# Comparing antibody variants against a DUF448 protein

The target is a DUF448 domain-containing protein from an Actinomycetes bacterium.

Target sequence: MSQLDSQFPVRSCIGCRKKANPSALIRVVLIDGKLIPDIKGGAPGRGAWLHKKCAEGAISRGAFRFALKLNNKVHDGAIDVSELLEFLKS

Starting antibody Fv, numbered sequentially along each chain: VH: EVQLVESGGGLVKPGGSLRLSCAASGFTSSVIGMHWVRQTPEKRLEWVATIFLVSDGTYFPDSVKGRFTISRDNAKNSLYLQMNSLRAEDTAVYYCARSPGGLSPSGEDGMNVWGQGTTVTVSS VL: DIVMTQTPLSLSVTPGQPASISCKSSQRLLGLYGISYLNWYLQKPGQSPQLLIYYASKRASGVPDRFSGSGSGTDFTLKISRVEAEDVGVYYCMQRETDELTFGGGTKVEIK

In silico complex, binder last:
Amino acid sequence: MSQLDSQFPVRSCIGCRKKANPSALIRVVLIDGKLIPDIKGGAPGRGAWLHKKCAEGAISRGAFRFALKLNNKVHDGAIDVSELLEFLKS
Amino acid sequence: EVQLVESGGGLVKPGGSLRLSCAASGFTSSVIGMHWVRQTPEKRLEWVATIFLVSDGTYFPDSVKGRFTISRDNAKNSLYLQMNSLRAEDTAVYYCARSPGGLSPSGEDGMNVWGQGTTVTVSS
Amino acid sequence: DIVMTQTPLSLSVTPGQPASISCKSSQRLLGLYGISYLNWYLQKPGQSPQLLIYYASKRASGVPDRFSGSGSGTDFTLKISRVEAEDVGVYYCMQRETDELTFGGGTKVEIK
């Protein structure tokens, strides 16, 4: 496990649960029911951090719903992941 | 309704190869992950491969890593498991399964659709 | 690798009586944000496995409410409040805390 500088706050990847420097992760935010990669930074709201390679596993396990503290009652209005999936193709 | 049908099982000698196929019908746009799970003669279930359908990311347990590969053909709605250097302990019924995860309208997690299985026997 | 251990290996149950199946993991299922990615599957005779429980305690679509799951950390339980003839088969737990999945060894449930 690498030693990380305390001046750079670490984040836990919601996919693999390993801690990493934010520069090694992507931030994803929920905007109008859609998961949006916050590539430029600064998007308002609660974000989830993860390795890009972990994103599909996280989607598959419903991890974004829990990381963003969404209500478990959102069954028929599933989170729109289409923009995140397009980002993963690049 | 989504259905999965496996094929390609058979008898093969140790060291041999087989290619399993899984044909899917009733596909929805929300499918994310496809898996192969095998059931041994002792009735143990063992996960053997996963492929995620957008990135083509693949995952394997150490027991098959380097010997098995998983691939897909979206045009044919098909999933493949290439099994090389087969061993007696690979003898099993092989199932394909899917996990839509958080994309499922019901919100279910896990393998909620399974095929009927195809039998692989590795014996001298 | 996370090893999942089920007990008992088999149960013989009088119809209408309860049944309880234990699943223990060799490592804590840390349950990021309080959620354990622990599934239960039933394989009825001659059939493929079917999902019963996800997130340790949520019933899958169409699963009767006599089935309930509980537990966290390393200890998980599946309970059947009143066993019926159609509940016969082998029950498996499975963890998917990461993209490397492991199943328990199975528990066979039979009717006396």

Every structure and outcome here comes from a computer model of the interface, with nothing measured in a lab.

## 1. Heavy-chain P105S

What happens when heavy-chain P105S replaces a rigid proline in CDR-H3?

Prediction: The variant ranks about level with the start, which remains the current lead. Proline has no consistent target contact, and serine only grazes target D76, so little is gained or lost.

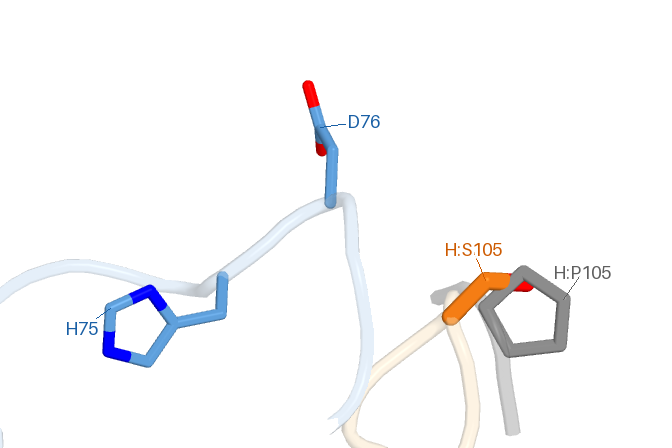
Heavy-chain P105S near target H75 and D76, with the old side chain gray, the new one orange and target residues blue. Throughout, dashed lines are the polar contacts of just the one model drawn; the text counts only contacts that most of the models share.

## 2. Light-chain E97Q

Does removing a negative charge from CDR-L3 with light-chain E97Q matter?

Prediction: The ranking hardly moves. Glutamine still rests against target R17, a strand residue, but cannot keep glutamate's salt bridge. Heavy-chain contacts also shift, perhaps evening things out: G102 gains a backbone hydrogen bond to target R65, while S99 loses its bond to target S60.

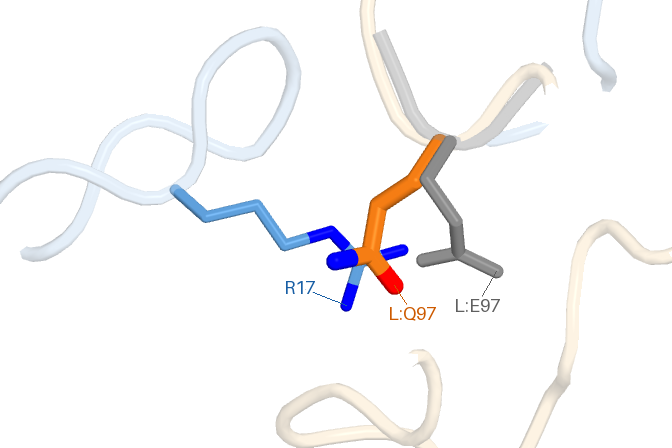
Light-chain E97Q beside target R17.

## 3. Heavy-chain S55M + Y59E

How does the CDR-H2 pair heavy-chain S55M + Y59E fare?

Prediction: It roughly ties with the current lead. Methionine keeps the backbone hydrogen bond to target E56 but trades serine's side-chain bond for packing against target E56 and L88. Glutamate loses tyrosine's faint contact with target K53.

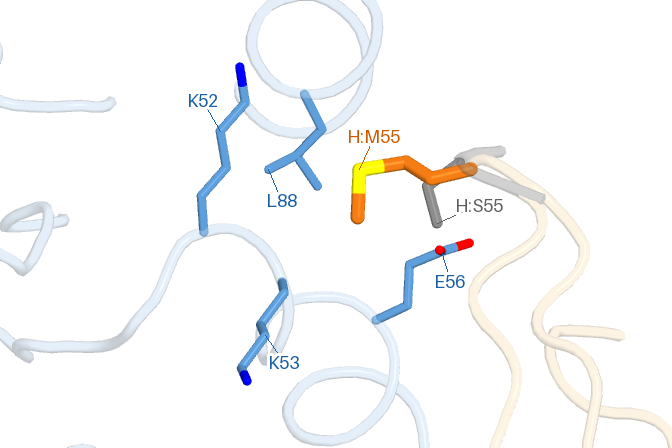
Heavy-chain S55M with target K52, K53, E56 and L88.

## 4. Light-chain Y33F

What follows when light-chain Y33F removes a hydroxyl from CDR-L1?

Prediction: The rank is essentially unchanged. Phenylalanine loses contact with target I14 but still lies against the helical target residues F66 and A67, suggesting that the ring alone serves here.

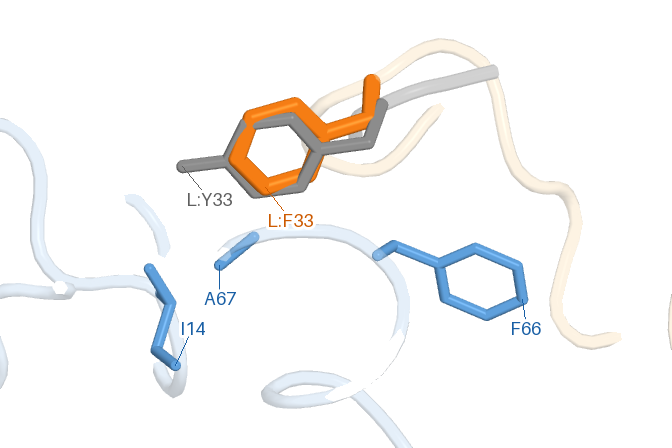
Light-chain Y33F with target I14, F66 and A67.

## 5. Heavy-chain V54H + light-chain Y37D

Where does heavy-chain V54H + light-chain Y37D, altering CDR-H2 and CDR-L1, place the design?

Prediction: It ranks lower. Valine fits against target E56, L85 and K89 and bonds to E56 through its backbone, whereas histidine keeps only the L85 contact. Tyrosine lies along target R61 and hydrogen-bonds to its backbone, while the shorter aspartate scarcely reaches it. Heavy-chain S55 also loses its backbone bond to target E56. Either change, or both, could be responsible.

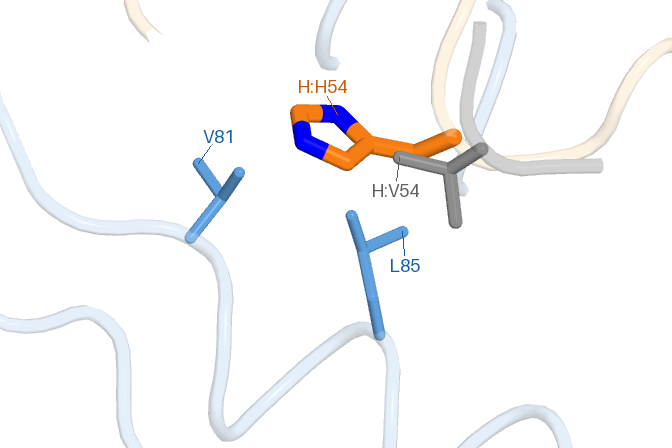
Heavy-chain V54H near target V81 and L85, with the old binder overlaid on the new pose.

## 6. Light-chain R96D

What does reversing a CDR-L3 charge with light-chain R96D do?

Prediction: This variant ranks far lower. Arginine hydrogen-bonds to target S60 and lies against target R61, a role that a short, acidic side chain probably cannot fill. The model cannot place the variant reliably, so its new contacts are unknown.

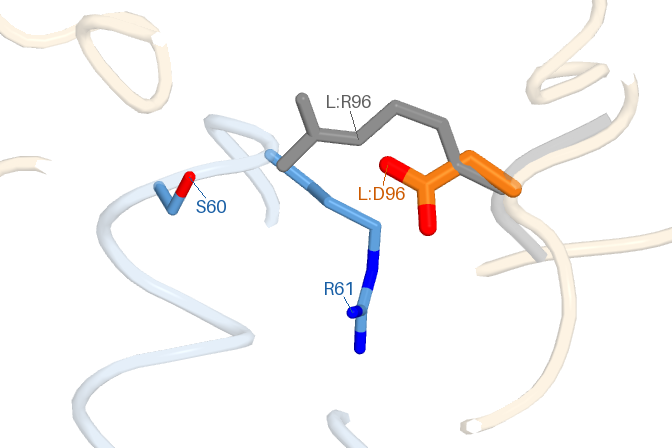
Light-chain R96D near target S60 and R61, with the variant overlaid on the earlier design's pose.

## 7. Heavy-chain G102Y

How does CDR-H3 respond to the large ring introduced by heavy-chain G102Y?

Prediction: The design holds about the same rank. Glycine only brushes target I59, while tyrosine settles against target I59 and V81. The ring finds room on these hydrophobic helix residues, but the added contact brings no evident advantage.

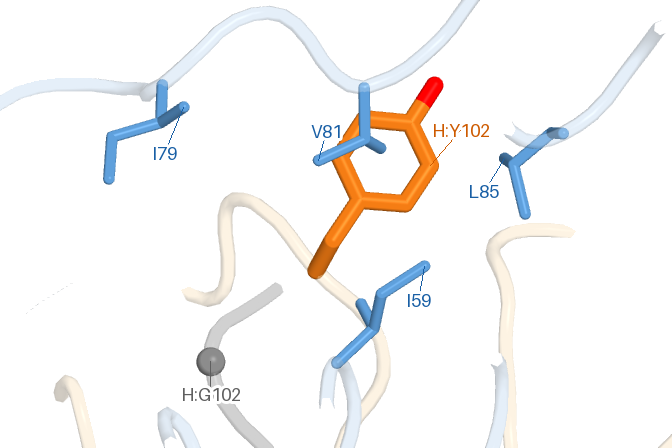
Heavy-chain G102Y with target I59, I79, V81 and L85, the old binder overlaid on the new pose.

## 8. Heavy-chain S55T + S106Q

What comes of heavy-chain S55T + S106Q, in CDR-H2 and CDR-H3?

Prediction: The pair ranks higher and becomes the current lead. Threonine retains both of serine's hydrogen bonds to target E56 and, with its extra methyl group, adds packing against target E56 and L88. Methionine in variant 3 offered that packing without the hydroxyl, so having both may be what counts. Neither residue at heavy-chain 106 contacts the target consistently, though its contribution cannot be excluded.

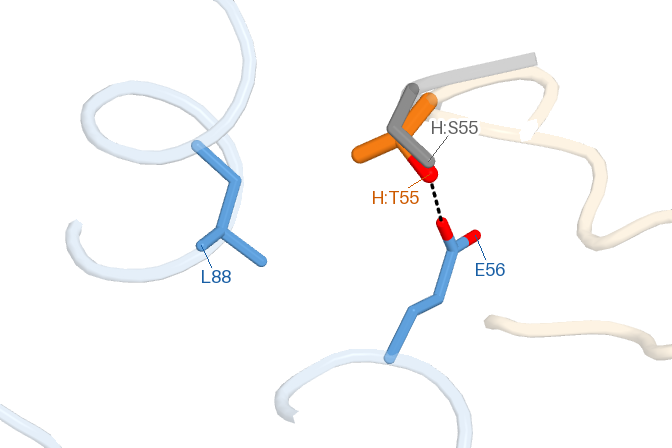
Heavy-chain S55T with target E56 and L88.

## 9. Heavy-chain T55S + light-chain L32F

How does heavy-chain T55S + light-chain L32F, restoring the CDR-H2 serine and enlarging a CDR-L1 residue, compare?

Prediction: It ranks lower than the current lead. Serine keeps the bonds to target E56 but gives up threonine's packing there and on target L88. Phenylalanine extends leucine's contact with target I14 to C13 and R17. The result fits a preference for threonine, although the bulkier ring could also be at fault.

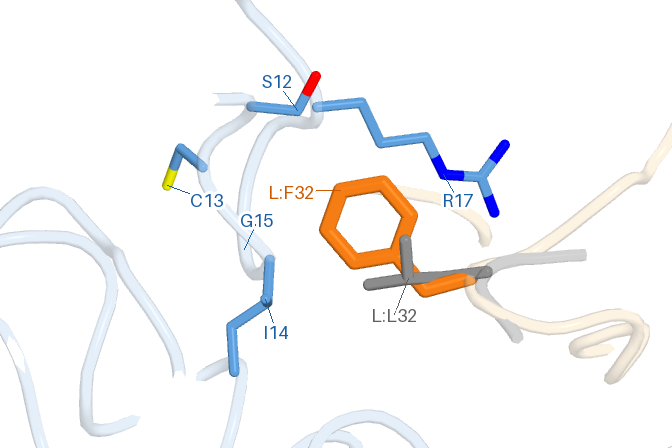
Light-chain L32F with target S12, C13, I14, G15 and R17.

## 10. Heavy-chain G101N

What is the effect of adding a polar side chain to CDR-H3 with heavy-chain G101N?

Prediction: The variant ranks higher, and the change is carried forward. Like glycine, asparagine only skims target I59 and S60, now also brushing V81. Elsewhere, heavy-chain I32 gains packing against target E56 and S60, and heavy-chain G102 gains a backbone hydrogen bond to target R65. The benefit may therefore be indirect, coming from a loop that is less flexible and better seated.

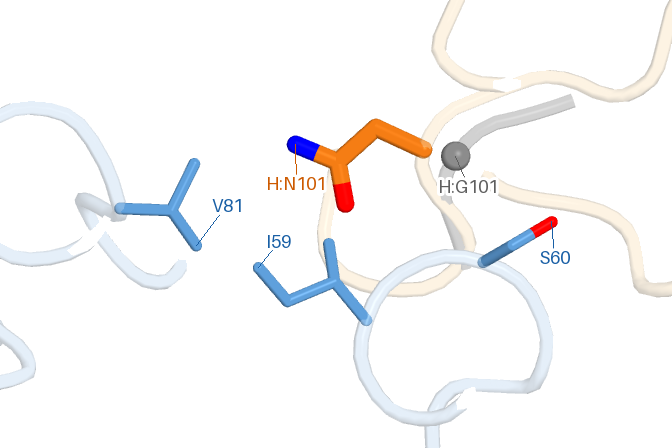
Heavy-chain G101N with target I59, S60 and V81.

## 11. Heavy-chain G102Y

With asparagine now next door in CDR-H3, how does heavy-chain G102Y fare?

Prediction: This time it ranks lower. In the current lead, glycine's backbone hydrogen-bonds to target R65 and to the backbone of target I59 and S60. Tyrosine exchanges these bonds for packing against target I59 and V81, and heavy-chain T55, Y59 and P100 lose contacts too. In variant 7 glycine had no such network to lose, which may explain the difference.

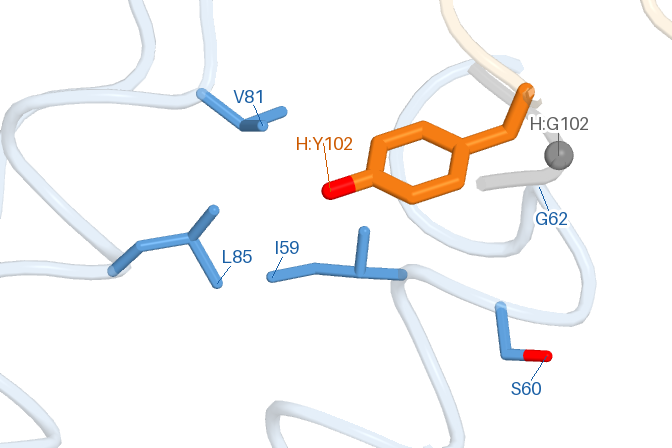
Heavy-chain G102Y with target I59, S60, G62, V81 and L85.

## 12. Heavy-chain G57T

What happens when heavy-chain G57T replaces a glycine in CDR-H2?

Prediction: Ranking higher, this variant takes over as the current lead. Glycine has no lasting target contact, and threonine makes only a glancing one with target K53. That does little to explain the gain, though a branched side chain might steady the loop.

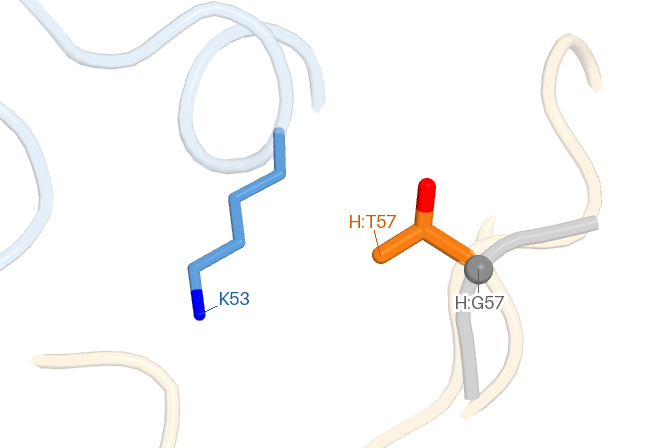
Heavy-chain G57T near target K53.

## 13. Heavy-chain D109N + light-chain I35T

Does heavy-chain D109N + light-chain I35T, in CDR-H3 and CDR-L1, shift the ranking?

Prediction: Not appreciably, so the current lead stays. Aspartate only grazes target S60 and R61, while asparagine, whose amide can donate hydrogen bonds, bonds to their backbones. However, heavy-chain P100 and G102 and light-chain R96 lose backbone bonds to the same stretch, suggesting an even trade. Threonine preserves isoleucine's contact with target F66.

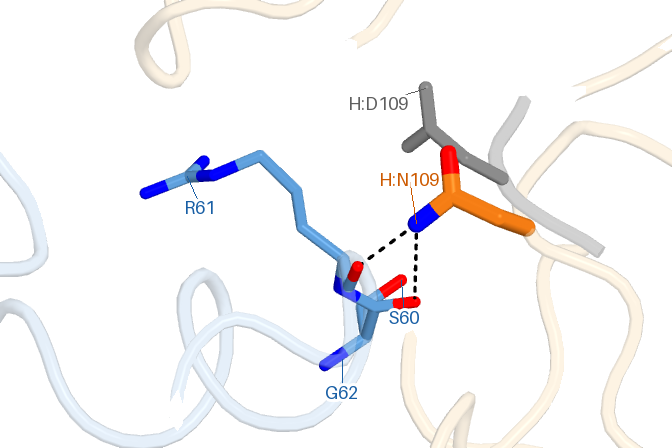
Heavy-chain D109N with target S60, R61 and G62.

## 14. Heavy-chain I32H

How does a more polar CDR-H1 residue, from heavy-chain I32H, affect the design?

Prediction: Its rank stays much the same. Isoleucine sits against target E56, I59 and S60, whereas histidine hardly reaches E56. New packing of heavy-chain F52 against target S60, and of light-chain Y37 against target F66, may compensate.

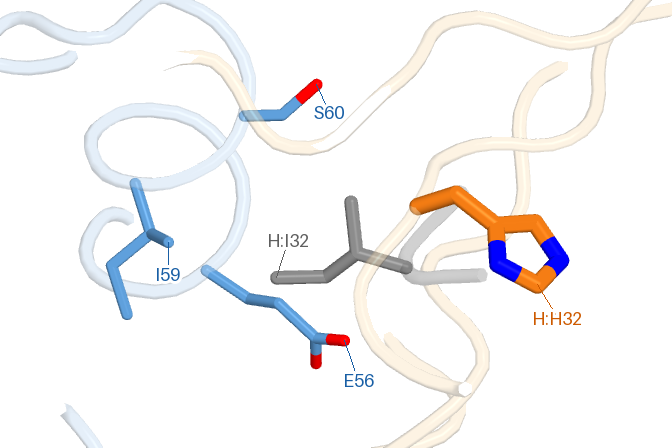
Heavy-chain I32H with target E56, I59 and S60.

## 15. Heavy-chain S104G

What results from removing a CDR-H3 side chain with heavy-chain S104G?

Prediction: The variant is on a par with the current lead. Serine lightly touches target R65 and A78, while glycine makes a backbone hydrogen bond to R65. Heavy-chain I32 meanwhile loses its packing against target E56, I59 and S60, possibly offsetting that bond.

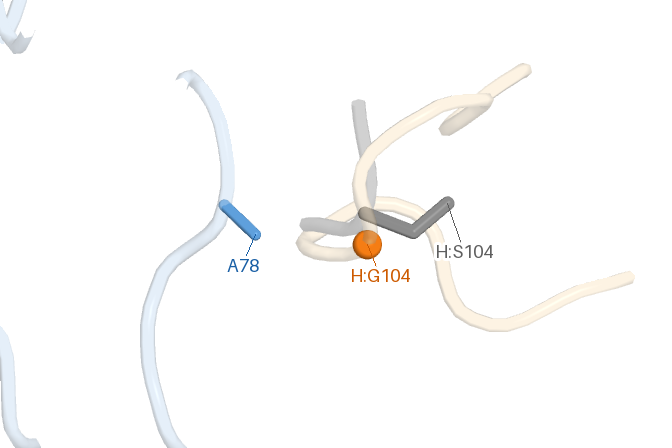
Heavy-chain S104G near target A78.

## 16. Heavy-chain T57I + D109N

Where does heavy-chain T57I + D109N, spanning CDR-H2 and CDR-H3, land?

Prediction: It comes out about even. Isoleucine makes fuller contact with target K53 than threonine does. Asparagine again bonds to the backbone of target S60 and R61, and heavy-chain P100 again loses its bond to S60, so the new bonds seem partly to replace an existing one.

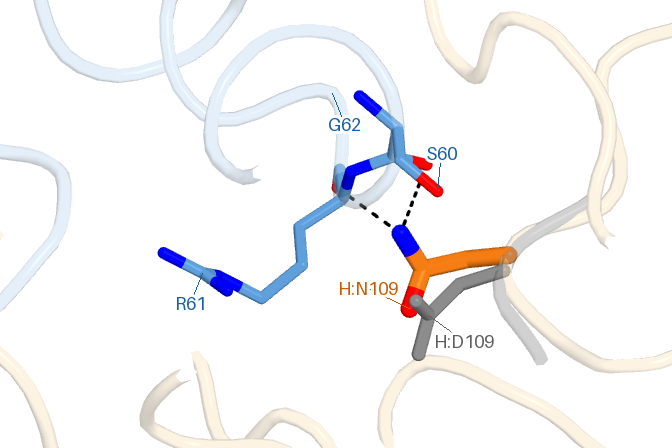
Heavy-chain D109N beside target S60, R61 and G62.

## 17. Light-chain L30D + E97L

What if light-chain L30D + E97L moves a negative charge from CDR-L3 to CDR-L1?

Prediction: There is no clear change in rank. Aspartate at light-chain 30 loses the backbone hydrogen bond to target R17, and leucine at light-chain 97 replaces the salt bridge to R17 with packing. As in variant 2, that salt bridge appears dispensable.

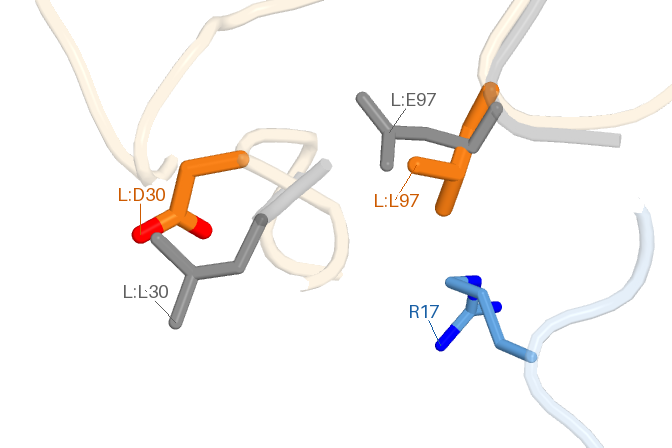
Light-chain L30D + E97L around target R17.

## The highest-ranked design

Variant 12 is the overall best, carrying heavy-chain S55T + G57T + G101N + S106Q. It ranks far higher than the start, and its interface is predicted with confidence.

Final sequence: VH: EVQLVESGGGLVKPGGSLRLSCAASGFTSSVIGMHWVRQTPEKRLEWVATIFLVTDTTYFPDSVKGRFTISRDNAKNSLYLQMNSLRAEDTAVYYCARSPNGLSPQGEDGMNVWGQGTTVTVSS VL: DIVMTQTPLSLSVTPGQPASISCKSSQRLLGLYGISYLNWYLQKPGQSPQLLIYYASKRASGVPDRFSGSGSGTDFTLKISRVEAEDVGVYYCMQRETDELTFGGGTKVEIK

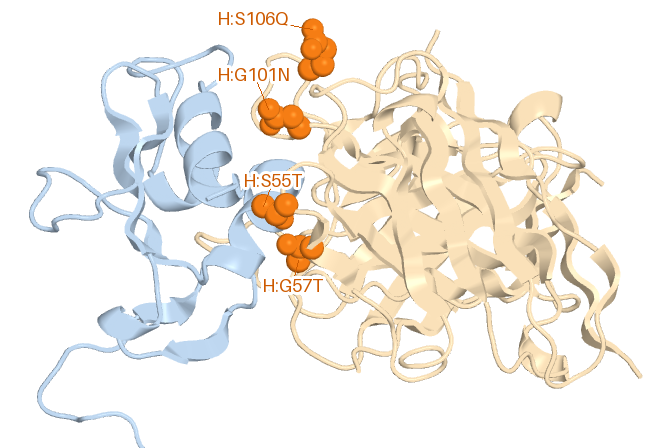
The whole final complex, with the target pale blue, the binder pale orange and side chains that differ from the start as orange spheres.

## What this target wants from a binder

The predictions favor a binder centered on the target's helical surface around E56, I59, S60 and R61. Near target E56, L85 and L88, they favor compact branched residues: valine at heavy-chain 54 and threonine, which both bonds and packs, at 55, although each is tested only in paired changes. Threonine at heavy-chain 57 and asparagine at 101 are preferred to glycine despite little direct contact. In that setting, heavy-chain 102 favors glycine, whose backbone bonds to target I59 and S60, while the hydrophobic heavy-chain L103 nestles among target I59, F64 and I79.

In the modelled light chain, R96 supplies a long hydrogen-bond donor for target S60, D99 pairs its charge with target R61, and the rings of Y33, Y37 and Y55 cover target R61 and F66. The salt bridge to target R17 looks optional.

The predictions argue most strongly against aspartate at light-chain 96. They also disfavor a bulky ring at heavy-chain 102 once its backbone is engaged, and the pairs heavy-chain V54H + light-chain Y37D and heavy-chain T55S + light-chain L32F. Extra contacts that displace existing ones are not expected to strengthen binding.